# Remodelling a nanobody against a molluscan glycolipid transfer protein domain

The starting design is a 123-residue nanobody that finds no reliable resting place on its target, a glycolipid transfer protein domain-containing protein from Mollusca. Structures and outcomes here are computed rather than measured, so read every effect on binding as a prediction.

Target sequence: MATFNKDKKHDFNLEIVLDSFKKCISEDQKVILLEYLSAYHELCRFFKLTGQIFSFVARDLEKKMKAIEYHLNSQHGNSYKTVQSMVAFEVQNKTALVKHPHAAGTRTLIRLHQALEFILAFMIRIREGDEHELMSKLAWEVYIETLYQHHGWFTRKLAALAVYMLPTKKQLIDVMCKHDYDRVMELVQQVVETGQPVYNMIQEVLKSNDLLHAL

Starting nanobody: QVQLQESGGGLVQAGGSLRLSCAASERLSSLPAMGWFRQAPGREREFLAQIFVALGITYYAESVKDRTTISRDNAKNTVYLEMNNLNADDTGIYFCAATKDIWEGDRDEMDYWGQGTQVTVSS

The predicted pose of the binder on its target:
């Protein structure tokens, strides 16, 4: 069996995710949208390395990030510097949930926010689980707890397939960092600790604008 | 804006087969999922089949899975529905649908829908 992620190319770096989340919260307690997207861009690298079905998930997430970047690079880009200013701008203009022709940044953020809940919860399970536990079982349990309620039957079927095709824990750890097990677990813990405040701040922005269940 | 055009509907004999086509205005590689639905008179729209285009992975409604096949032809940007052993209950309008967003969930959240094609099963 070929060794998964023998790494002549270290395409994914968990330290980059950590650094981006650390930079995500500004001194005035806003979520810096570019740093949020930077963390997500690195996370998409991870998905591309874990298997073919996850490459498709990564491409979908990249399309969402590009939708937000479109607005950042537009004439209204100053409104998109933080999550708070983006949501306020799009709510005021009644464009927050627009899907076509260009998806609203807020609509797109809601989907990224839901995915982040899954990602952080799954990282906790990876850190806490033992080597005998199936990654597919852990991921499905986390999916039920986080994303399932936001998805219909079609997406749930794709999620079940994606989860079923997850590699072993060892293979996932090798993708996350080629150092050692203890270093990977330390980084995972730090990513959760720095990412959770970012998630919580976005959750409050969405809640205060009645957007948590808008989709 | 993706446009979907169904064809192949019409009158079909009971016990016969149908083959519907759905031509997309974009490459199928840009449409992660496509599917077929139908609506009988006075009933809600019903899922029939879906295909995850990139990998050719298919899903079918339990009620029709033993007589239904969804397939694709990437060169023609077309998805097909074949259904055998038709009966009167298969009469209805058949819709093609597609989505670019795998996170959008339920069948009612498919991004793009065709106009539909009528299939009528005669005895």
């Amino acid at each position: 069996m070929a060794t998964f992620n023998k790494d002549k190319k270290h395409d994914f770096n968990l330290e980059i995710v950590l650094d981006s989340f650390k930079k995500c919260i500004s001194e005035d307690q806003k979520v810096i949208l570019l740093e949020y997207l930077s963390a997500y861009h690195e996370l998409c690298r991870f998905f591309k390395l874990t298997g073919q079905i996850f490459s498709f998930v990564a491409r979908d997430l990249e399309k969402k990030m590009k939708a937000i970047e479109y607005h950042l690079n537009s004439q209204h880009g100053n409104s998109y510097k933080t999550v708070q200013s983006m949501v306020a701008f799009e709510v005021q203009n009644k464009t927050a949930l627009v899907k076509h022709p260009h998806a609203a940044g807020t609509r797109t953020l809601i989907r990224l926010h839901q995915a982040l809940e899954f990602i952080l919860a799954f990282m906790i399970r990876i850190r806490e689980g033992d080597e005998h536990e199936l990654m597919s079982k852990l991921a499905w349990e986390v999916y039920i707890e986080t994303l399932y309620q936001h998805h219909g039957w079609f997406t749930r079927k794709l999620a079940a397939l994606a989860v079923y095709m997850l590699p072993t824990k060892k293979q996932l750890i090798d993708v996350m960092c080629k150092h050692d097990y203890d270093r990977v677990m330390e980084l995972v813990q730090q990513v959760v600790e720095t990412g959770q405040p970012v998630y919580n701040m976005i959750q409050e922005v969405l809640k205060s604008n009645d957007l948590l269940h808008a989709l | 804006q993706v446009q979907l055009q169904e064809s192949g509907g019409g009158l079909v004999q009971a016990g016969g087969s149908l083959r519907l086509s759905c031509a997309a205005s974009e490459r199928l590689s840009s449409l992660p999922a496509m599917g077929w639905f139908r609506q009988a008179p006075g009933r809600e729209r019903e899922f029939l089949a879906q295909i995850f285009v990139a990998l050719g992975i298919t899903y079918y409604a339990e009620s029709v899975k033993d007589r239904t096949t969804i397939s694709r032809d990437n060169a023609k940007n077309t998805v097909y529905l074949e259904m055998n052993n038709l009966n009167a209950d298969d009469t209805g309008i058949y819709f093609c649908a597609a989505t670019k967003d795998i996170w959008e969930g339920d069948r009612d959240e498919m991004d793009y829908w065709g106009q539909g094609t009528q299939v009528t099963v005669s005895s």

Residues are numbered sequentially along each chain, not by an antibody scheme. Each step makes replacements in the incumbent, the best nanobody so far, and is compared with it.

## 1. p.Phe52Trp

Phe52, in the nanobody's CDR2, has no dependable contacts while the pose is unsettled. With tryptophan, predicted binding is essentially unchanged, and the starting design stays. The larger ring rests on target Phe154 and Leu158, but this hydrophobic contact seems insufficient by itself.

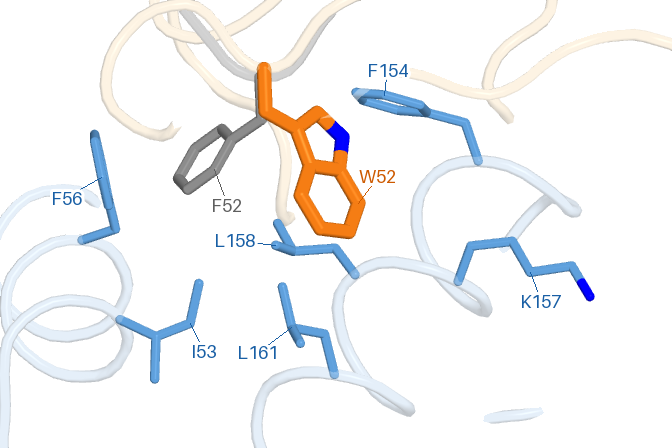
Close-up of p.Phe52Trp near target Phe56, Phe154 and Leu158, with the old side chain gray, the new one orange and target residues blue. Only one of the repeated predictions is pictured each time, with dashes for its possible hydrogen bonds; the text counts only contacts that most of the models share.

## 2. p.Lys100Arg

Lys100, in CDR3, likewise has no defined partner. Arginine leaves predicted binding about the same and is dropped. The pose remains uncertain, so this exchange of positive side chains reveals little.

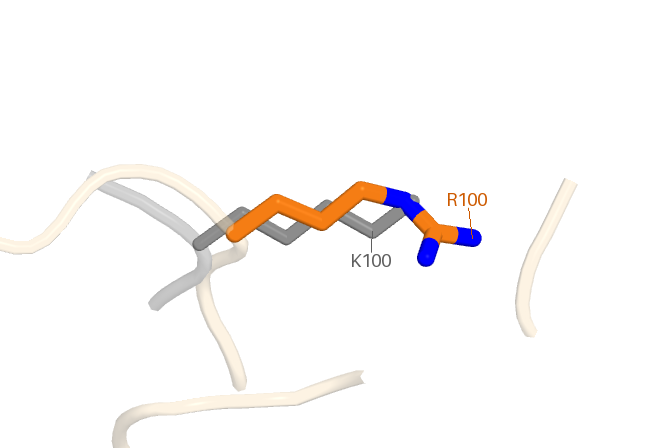
Close-up of p.Lys100Arg, with no target residue near enough to be drawn.

## 3. p.Trp103Glu

This replacement trades a bulky CDR3 ring, also without reliable contacts, for an acid. Predicted binding is improved, giving a new incumbent.

Glu103 forms a salt bridge with target Lys64, lies against Arg111 and His151, and hydrogen-bonds to the histidine. Those basic neighbours probably outweigh repulsion from nearby target Asp60 and help anchor the loop.

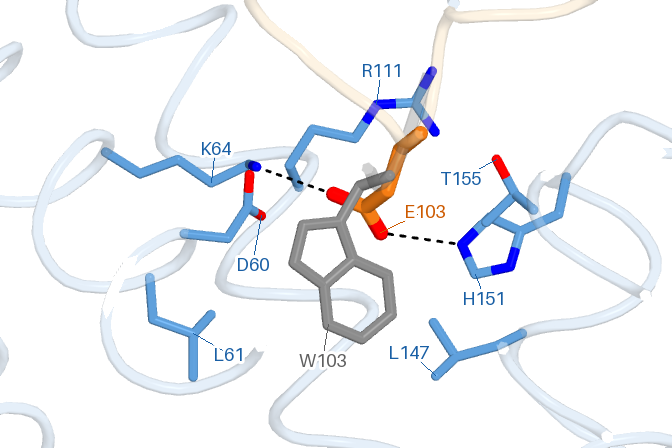
Close-up of p.Trp103Glu among target Asp60, Lys64, Arg111 and His151.

## 4. p.Pro32Asn and p.Gln50Asn

Pro32 in CDR1 rests on target Phe56, and Gln50 in CDR2 on target Phe154. The pair leaves predicted binding effectively unchanged and is not kept.

Both asparagines retain those contacts, and Asn32 adds hydrogen bonds to target Asp60 and Lys63, while the nanobody's Glu103 loses its bond to target His151. Exposed hydrogen bonds may gain little because they replace bonds to water.

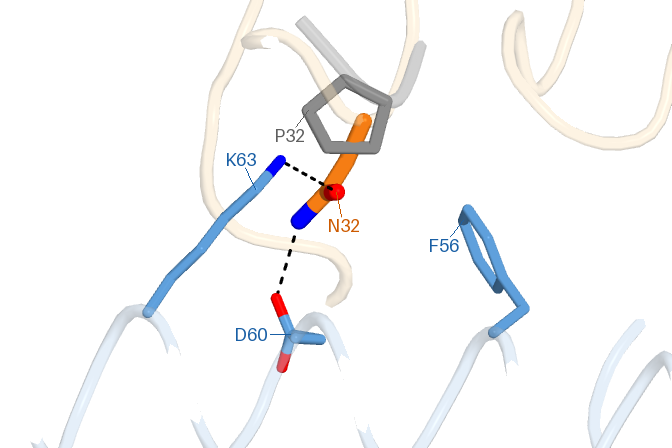
Close-up of p.Pro32Asn beside target Phe56, Asp60 and Lys63.

## 5. p.Thr58Ala and p.Lys100Leu

Neither Thr58 in CDR2 nor Lys100 touches the target consistently. Together the replacements improve predicted binding, and both are carried forward.

Ala58 makes no lasting contact, and Leu100 only grazes target Asp60 and His100. Elsewhere, nanobody Leu55 meets target Leu158, and nanobody Asp106 hydrogen-bonds to the backbone of target Trp153. An unfavorable approach of nanobody Asp101 to target Asp60 also disappears. The benefit may be indirect and cannot be assigned to either replacement.

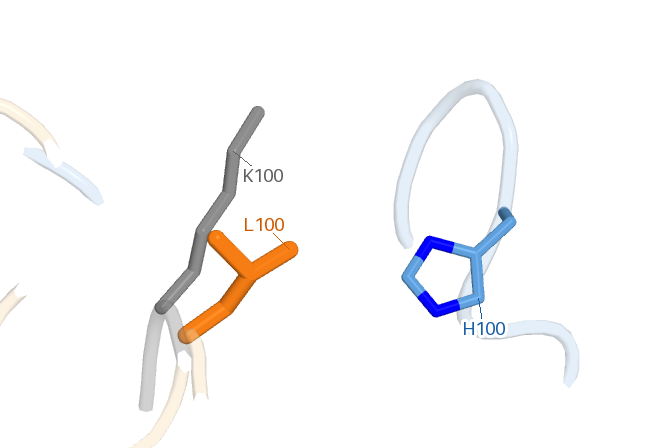
Close-up of p.Lys100Leu near target His100.

## 6. p.Asp111Leu

CDR3's Asp111 lies against the target loop residues Lys99 and His100, forming a salt bridge with the lysine. Leucine reduces predicted binding, so aspartate stays.

Leu111 touches the same residues but cannot pair with a charge, which likely explains the cost. Nanobody Leu55 also loses contact with target Leu158.

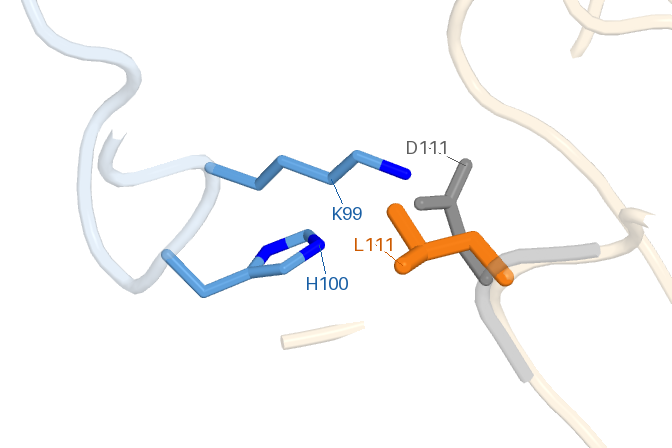
Close-up of p.Asp111Leu against target Lys99 and His100.

## 7. p.Ala54Glu and p.Glu109Thr

Ala54 in CDR2 touches target Phe56, whereas Glu109 in CDR3 has no regular partner. Predicted binding is improved, and this variant becomes the incumbent.

Glu54 keeps the Phe56 contact and reaches target Arg59 for a salt bridge, while Thr109 stays clear of the interface. Nanobody Glu103 also pairs with target Arg111. Better charge matching is plausible, though neither replacement is tested alone.

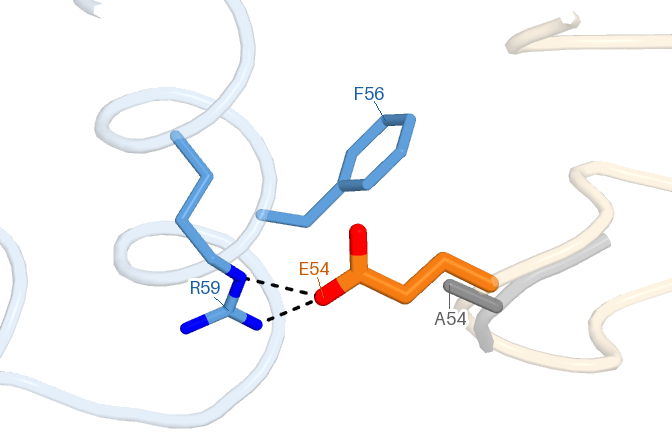
Close-up of p.Ala54Glu with target Phe56 and Arg59.

## 8. p.Leu100Ala

The nanobody's Leu100 now leans on target His100. Shortening it makes no appreciable difference to predicted binding, and leucine is retained.

Ala100 merely brushes target Asp60 and Lys63, and other contacts come and go. A large hydrophobic side chain appears unnecessary here.

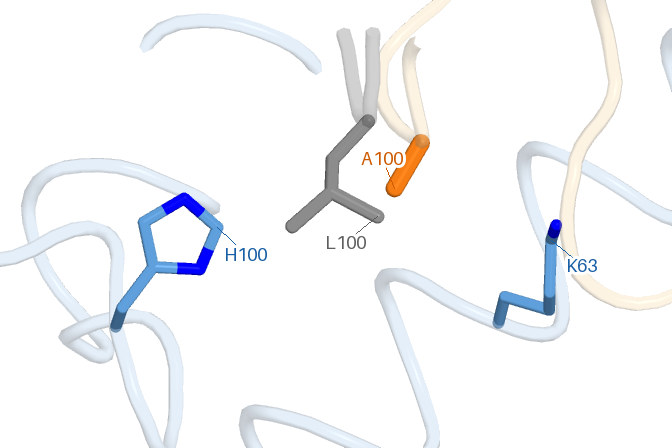
Close-up of p.Leu100Ala near target Lys63 and His100.

## 9. p.Ser30Trp

Ser30 in CDR1 makes only glancing contact with target Lys63. Predicted binding is about the same with tryptophan, and the incumbent stands. The ring also just skims Lys63, suggesting that this edge offers no pocket to fill.

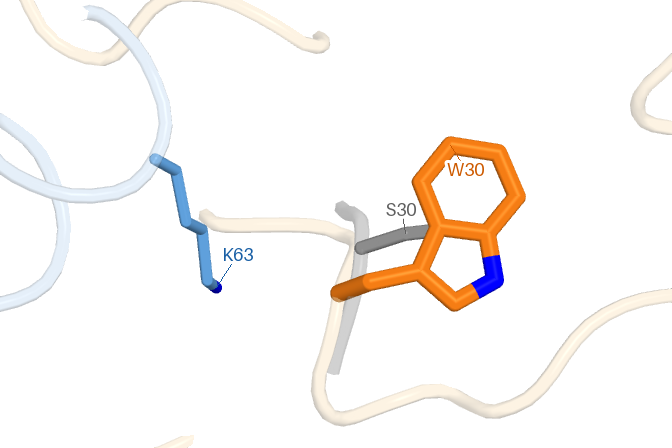
Close-up of p.Ser30Trp beside target Lys63.

## 10. p.Phe52Trp

In the present incumbent, Phe52 sits against target Phe56, Phe154 and Leu158. This time tryptophan improves predicted binding and is adopted.

Trp52 keeps all three partners and adds target Thr155. Nanobody Phe47 gains contact with target Trp153, nanobody Asp101 pairs with target Lys99, and the backbone of nanobody Glu103 bonds to Thr155. The larger ring probably covers this hydrophobic patch better. The contrast with step 1 suggests that this pays off only once the rest of the interface is established.

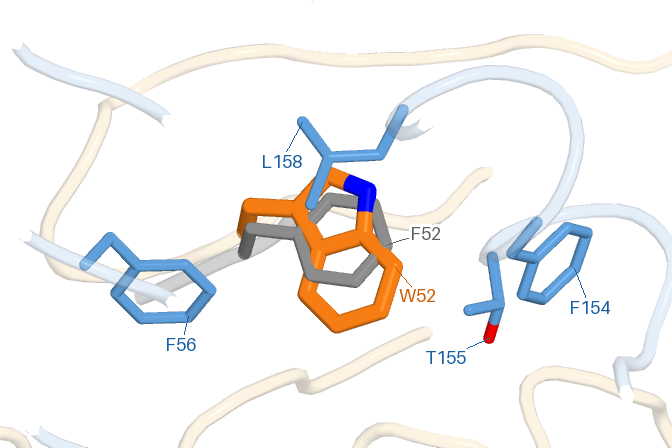
Close-up of p.Phe52Trp against target Phe56, Phe154, Thr155 and Leu158.

## 11. p.Glu54Ile and p.Leu55Arg

Glu54 touches target Phe56 and pairs with Arg59, while its CDR2 neighbour Leu55 nestles against target Gln52, Phe56 and Leu158. Predicted binding is sharply reduced, and the variant is discarded.

No reliable pose remains, so new contacts cannot be read. Isoleucine removes a charge partner and arginine brings a charge to a largely nonpolar surface. Either or both could be responsible.

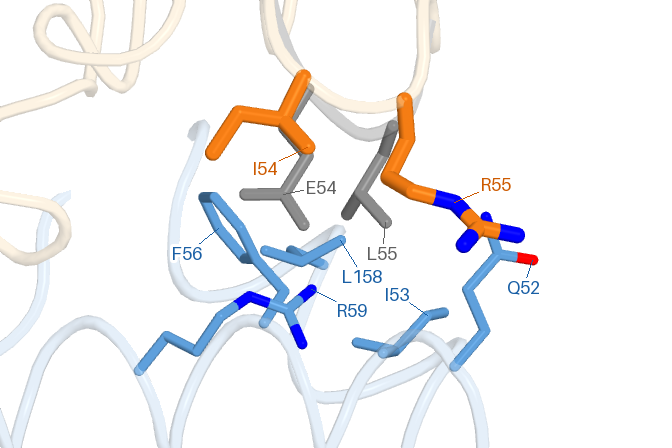
Close-up of p.Leu55Arg and p.Glu54Ile laid onto the incumbent's pose, near target Gln52, Ile53, Phe56, Arg59 and Leu158.

## 12. p.Trp52Phe and p.Glu103His

Trp52 covers target Phe56, Phe154, Thr155 and Leu158. Glu103 forms salt bridges with target Lys64 and Arg111, and its backbone bonds to target Gly152 and Thr155. The double replacement reduces predicted binding and is set aside.

Phe52 no longer reaches Thr155. His103 touches target Arg111 and hydrogen-bonds to His151, but lacks the salt bridges and backbone bonds. Undoing step 10 should already cost something, so histidine's share is uncertain.

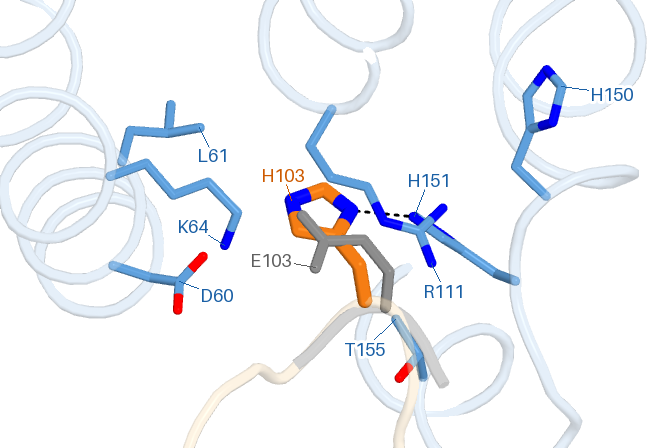
Close-up of p.Glu103His among target Lys64, Arg111, His151 and Thr155.

## 13. p.Ser29Trp and p.Asp101Trp

Ser29 in CDR1 scarcely reaches target Lys63, while Asp101 in CDR3 forms salt bridges with target Lys99 and Arg107. Predicted binding comes out roughly unchanged, so neither replacement is kept.

Trp29 finds no stable partner, and Trp101 settles against target Lys64, Ala103 and Thr108. The new packing may offset the lost charge pairs.

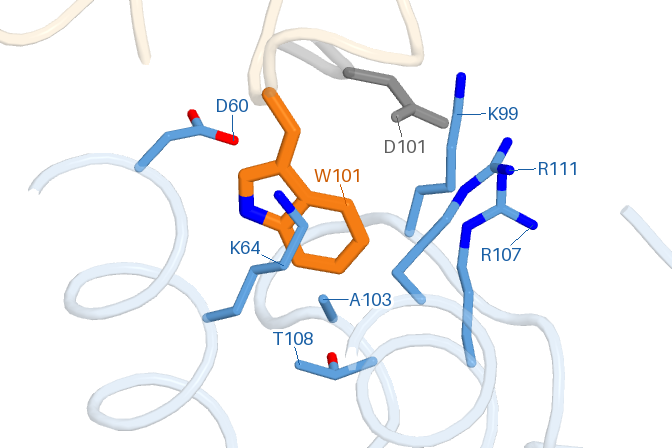
Close-up of p.Asp101Trp near target Lys64, Lys99, Ala103, Arg107 and Thr108.

## 14. p.Gly105Glu

Gly105 in CDR3 uses its backbone to hydrogen-bond with target Phe154 and Thr155. With glutamate, predicted binding is reduced, and glycine remains.

Glu105 touches Phe154 and bonds to Thr155, but the original backbone bonds are gone, as is the one from nanobody Glu103 to Thr155. Glycine probably allows a close approach that a side chain obstructs.

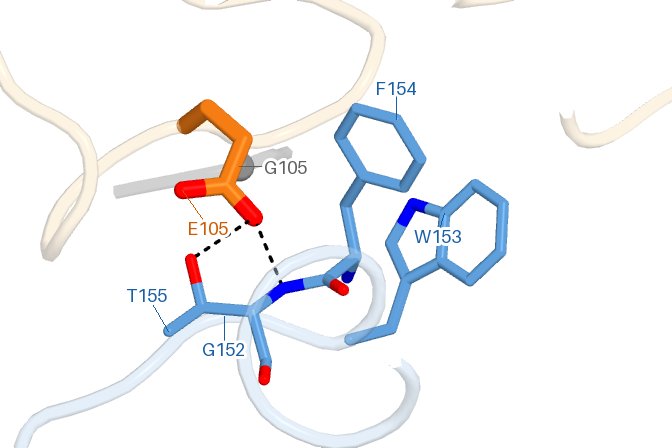
Close-up of p.Gly105Glu beside target Gly152, Trp153, Phe154 and Thr155.

## 15. p.Glu103Arg

This replacement reverses the charge of the nanobody residue paired with target Lys64 and Arg111. Predicted binding is reduced, and the incumbent holds.

Arg103 hydrogen-bonds to target His151 but puts a positive charge beside target Arg111, and nanobody Asp101 loses its bridges to target Lys99 and Arg107. Together with the tryptophan and histidine variants, this suggests that the site prefers an acid.

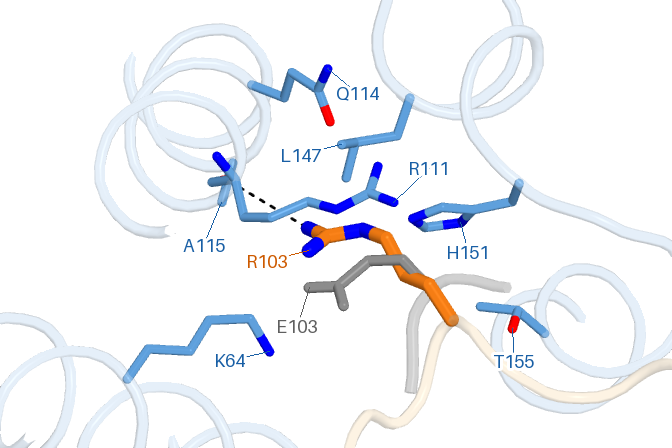
Close-up of p.Glu103Arg among target Lys64, Arg111 and His151.

## 16. p.Glu104Gly

Glu104 in CDR3 makes salt bridges with target Lys99, Arg107 and Arg111. Removing its side chain improves predicted binding, and glycine is accepted.

Gly104 only lightly touches target Phe154 and Thr155, while the backbones of nanobody Ser30 and Leu100 gain hydrogen bonds to target Lys63. The contacts do not readily explain a gain after losing such charge pairs. Glycine may relieve strain or crowding in an acid-rich loop.

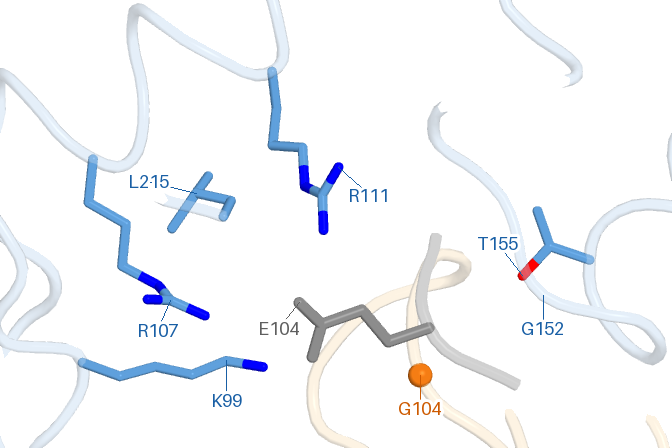
Close-up of p.Glu104Gly near target Lys99, Arg107, Arg111 and Thr155.

## The resulting design

The best design overall carries p.Phe52Trp, p.Ala54Glu, p.Thr58Ala, p.Lys100Leu, p.Trp103Glu, p.Glu104Gly and p.Glu109Thr. Its predicted binding is greatly improved over the start, and its modelled pose is well defined.

Final nanobody: QVQLQESGGGLVQAGGSLRLSCAASERLSSLPAMGWFRQAPGREREFLAQIWVELGIAYYAESVKDRTTISRDNAKNTVYLEMNNLNADDTGIYFCAATLDIEGGDRDTMDYWGQGTQVTVSS

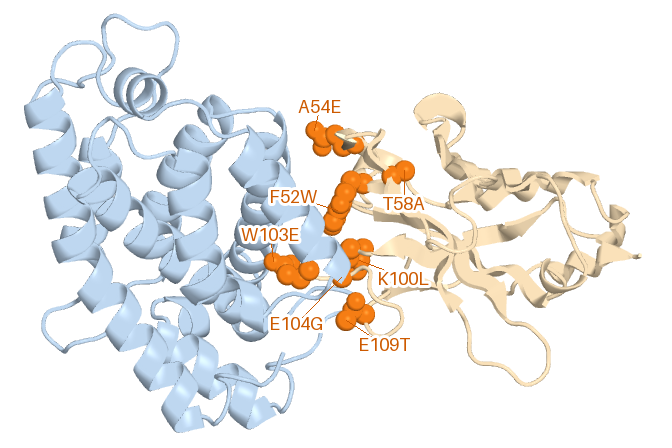
The whole final complex, with the target pale blue, the nanobody pale orange and side chains that differ from the start as orange spheres.

## What this target wants from a binder

The predictions favor hydrophobic cover for the target's helical patch around Phe56, Trp153, Phe154 and Leu158. The nanobody supplies it with the large ring of Trp52, along with Leu55, Ile102, Tyr59 and framework Phe47, although the last three are never varied.

Around this patch, they favor well-placed acids: nanobody Glu103 by target Lys64 and Arg111, nanobody Asp111 by target Lys99 and, less certainly, nanobody Glu54 by target Arg59. Glycine is preferred to glutamate at nanobody positions 104 and 105, so not every possible salt bridge is worth having.

The predictions argue against a positive charge at nanobody position 103, leucine at 111, and isoleucine at 54 combined with arginine at 55. Extra bulk at the CDR1 edge brings no evident gain.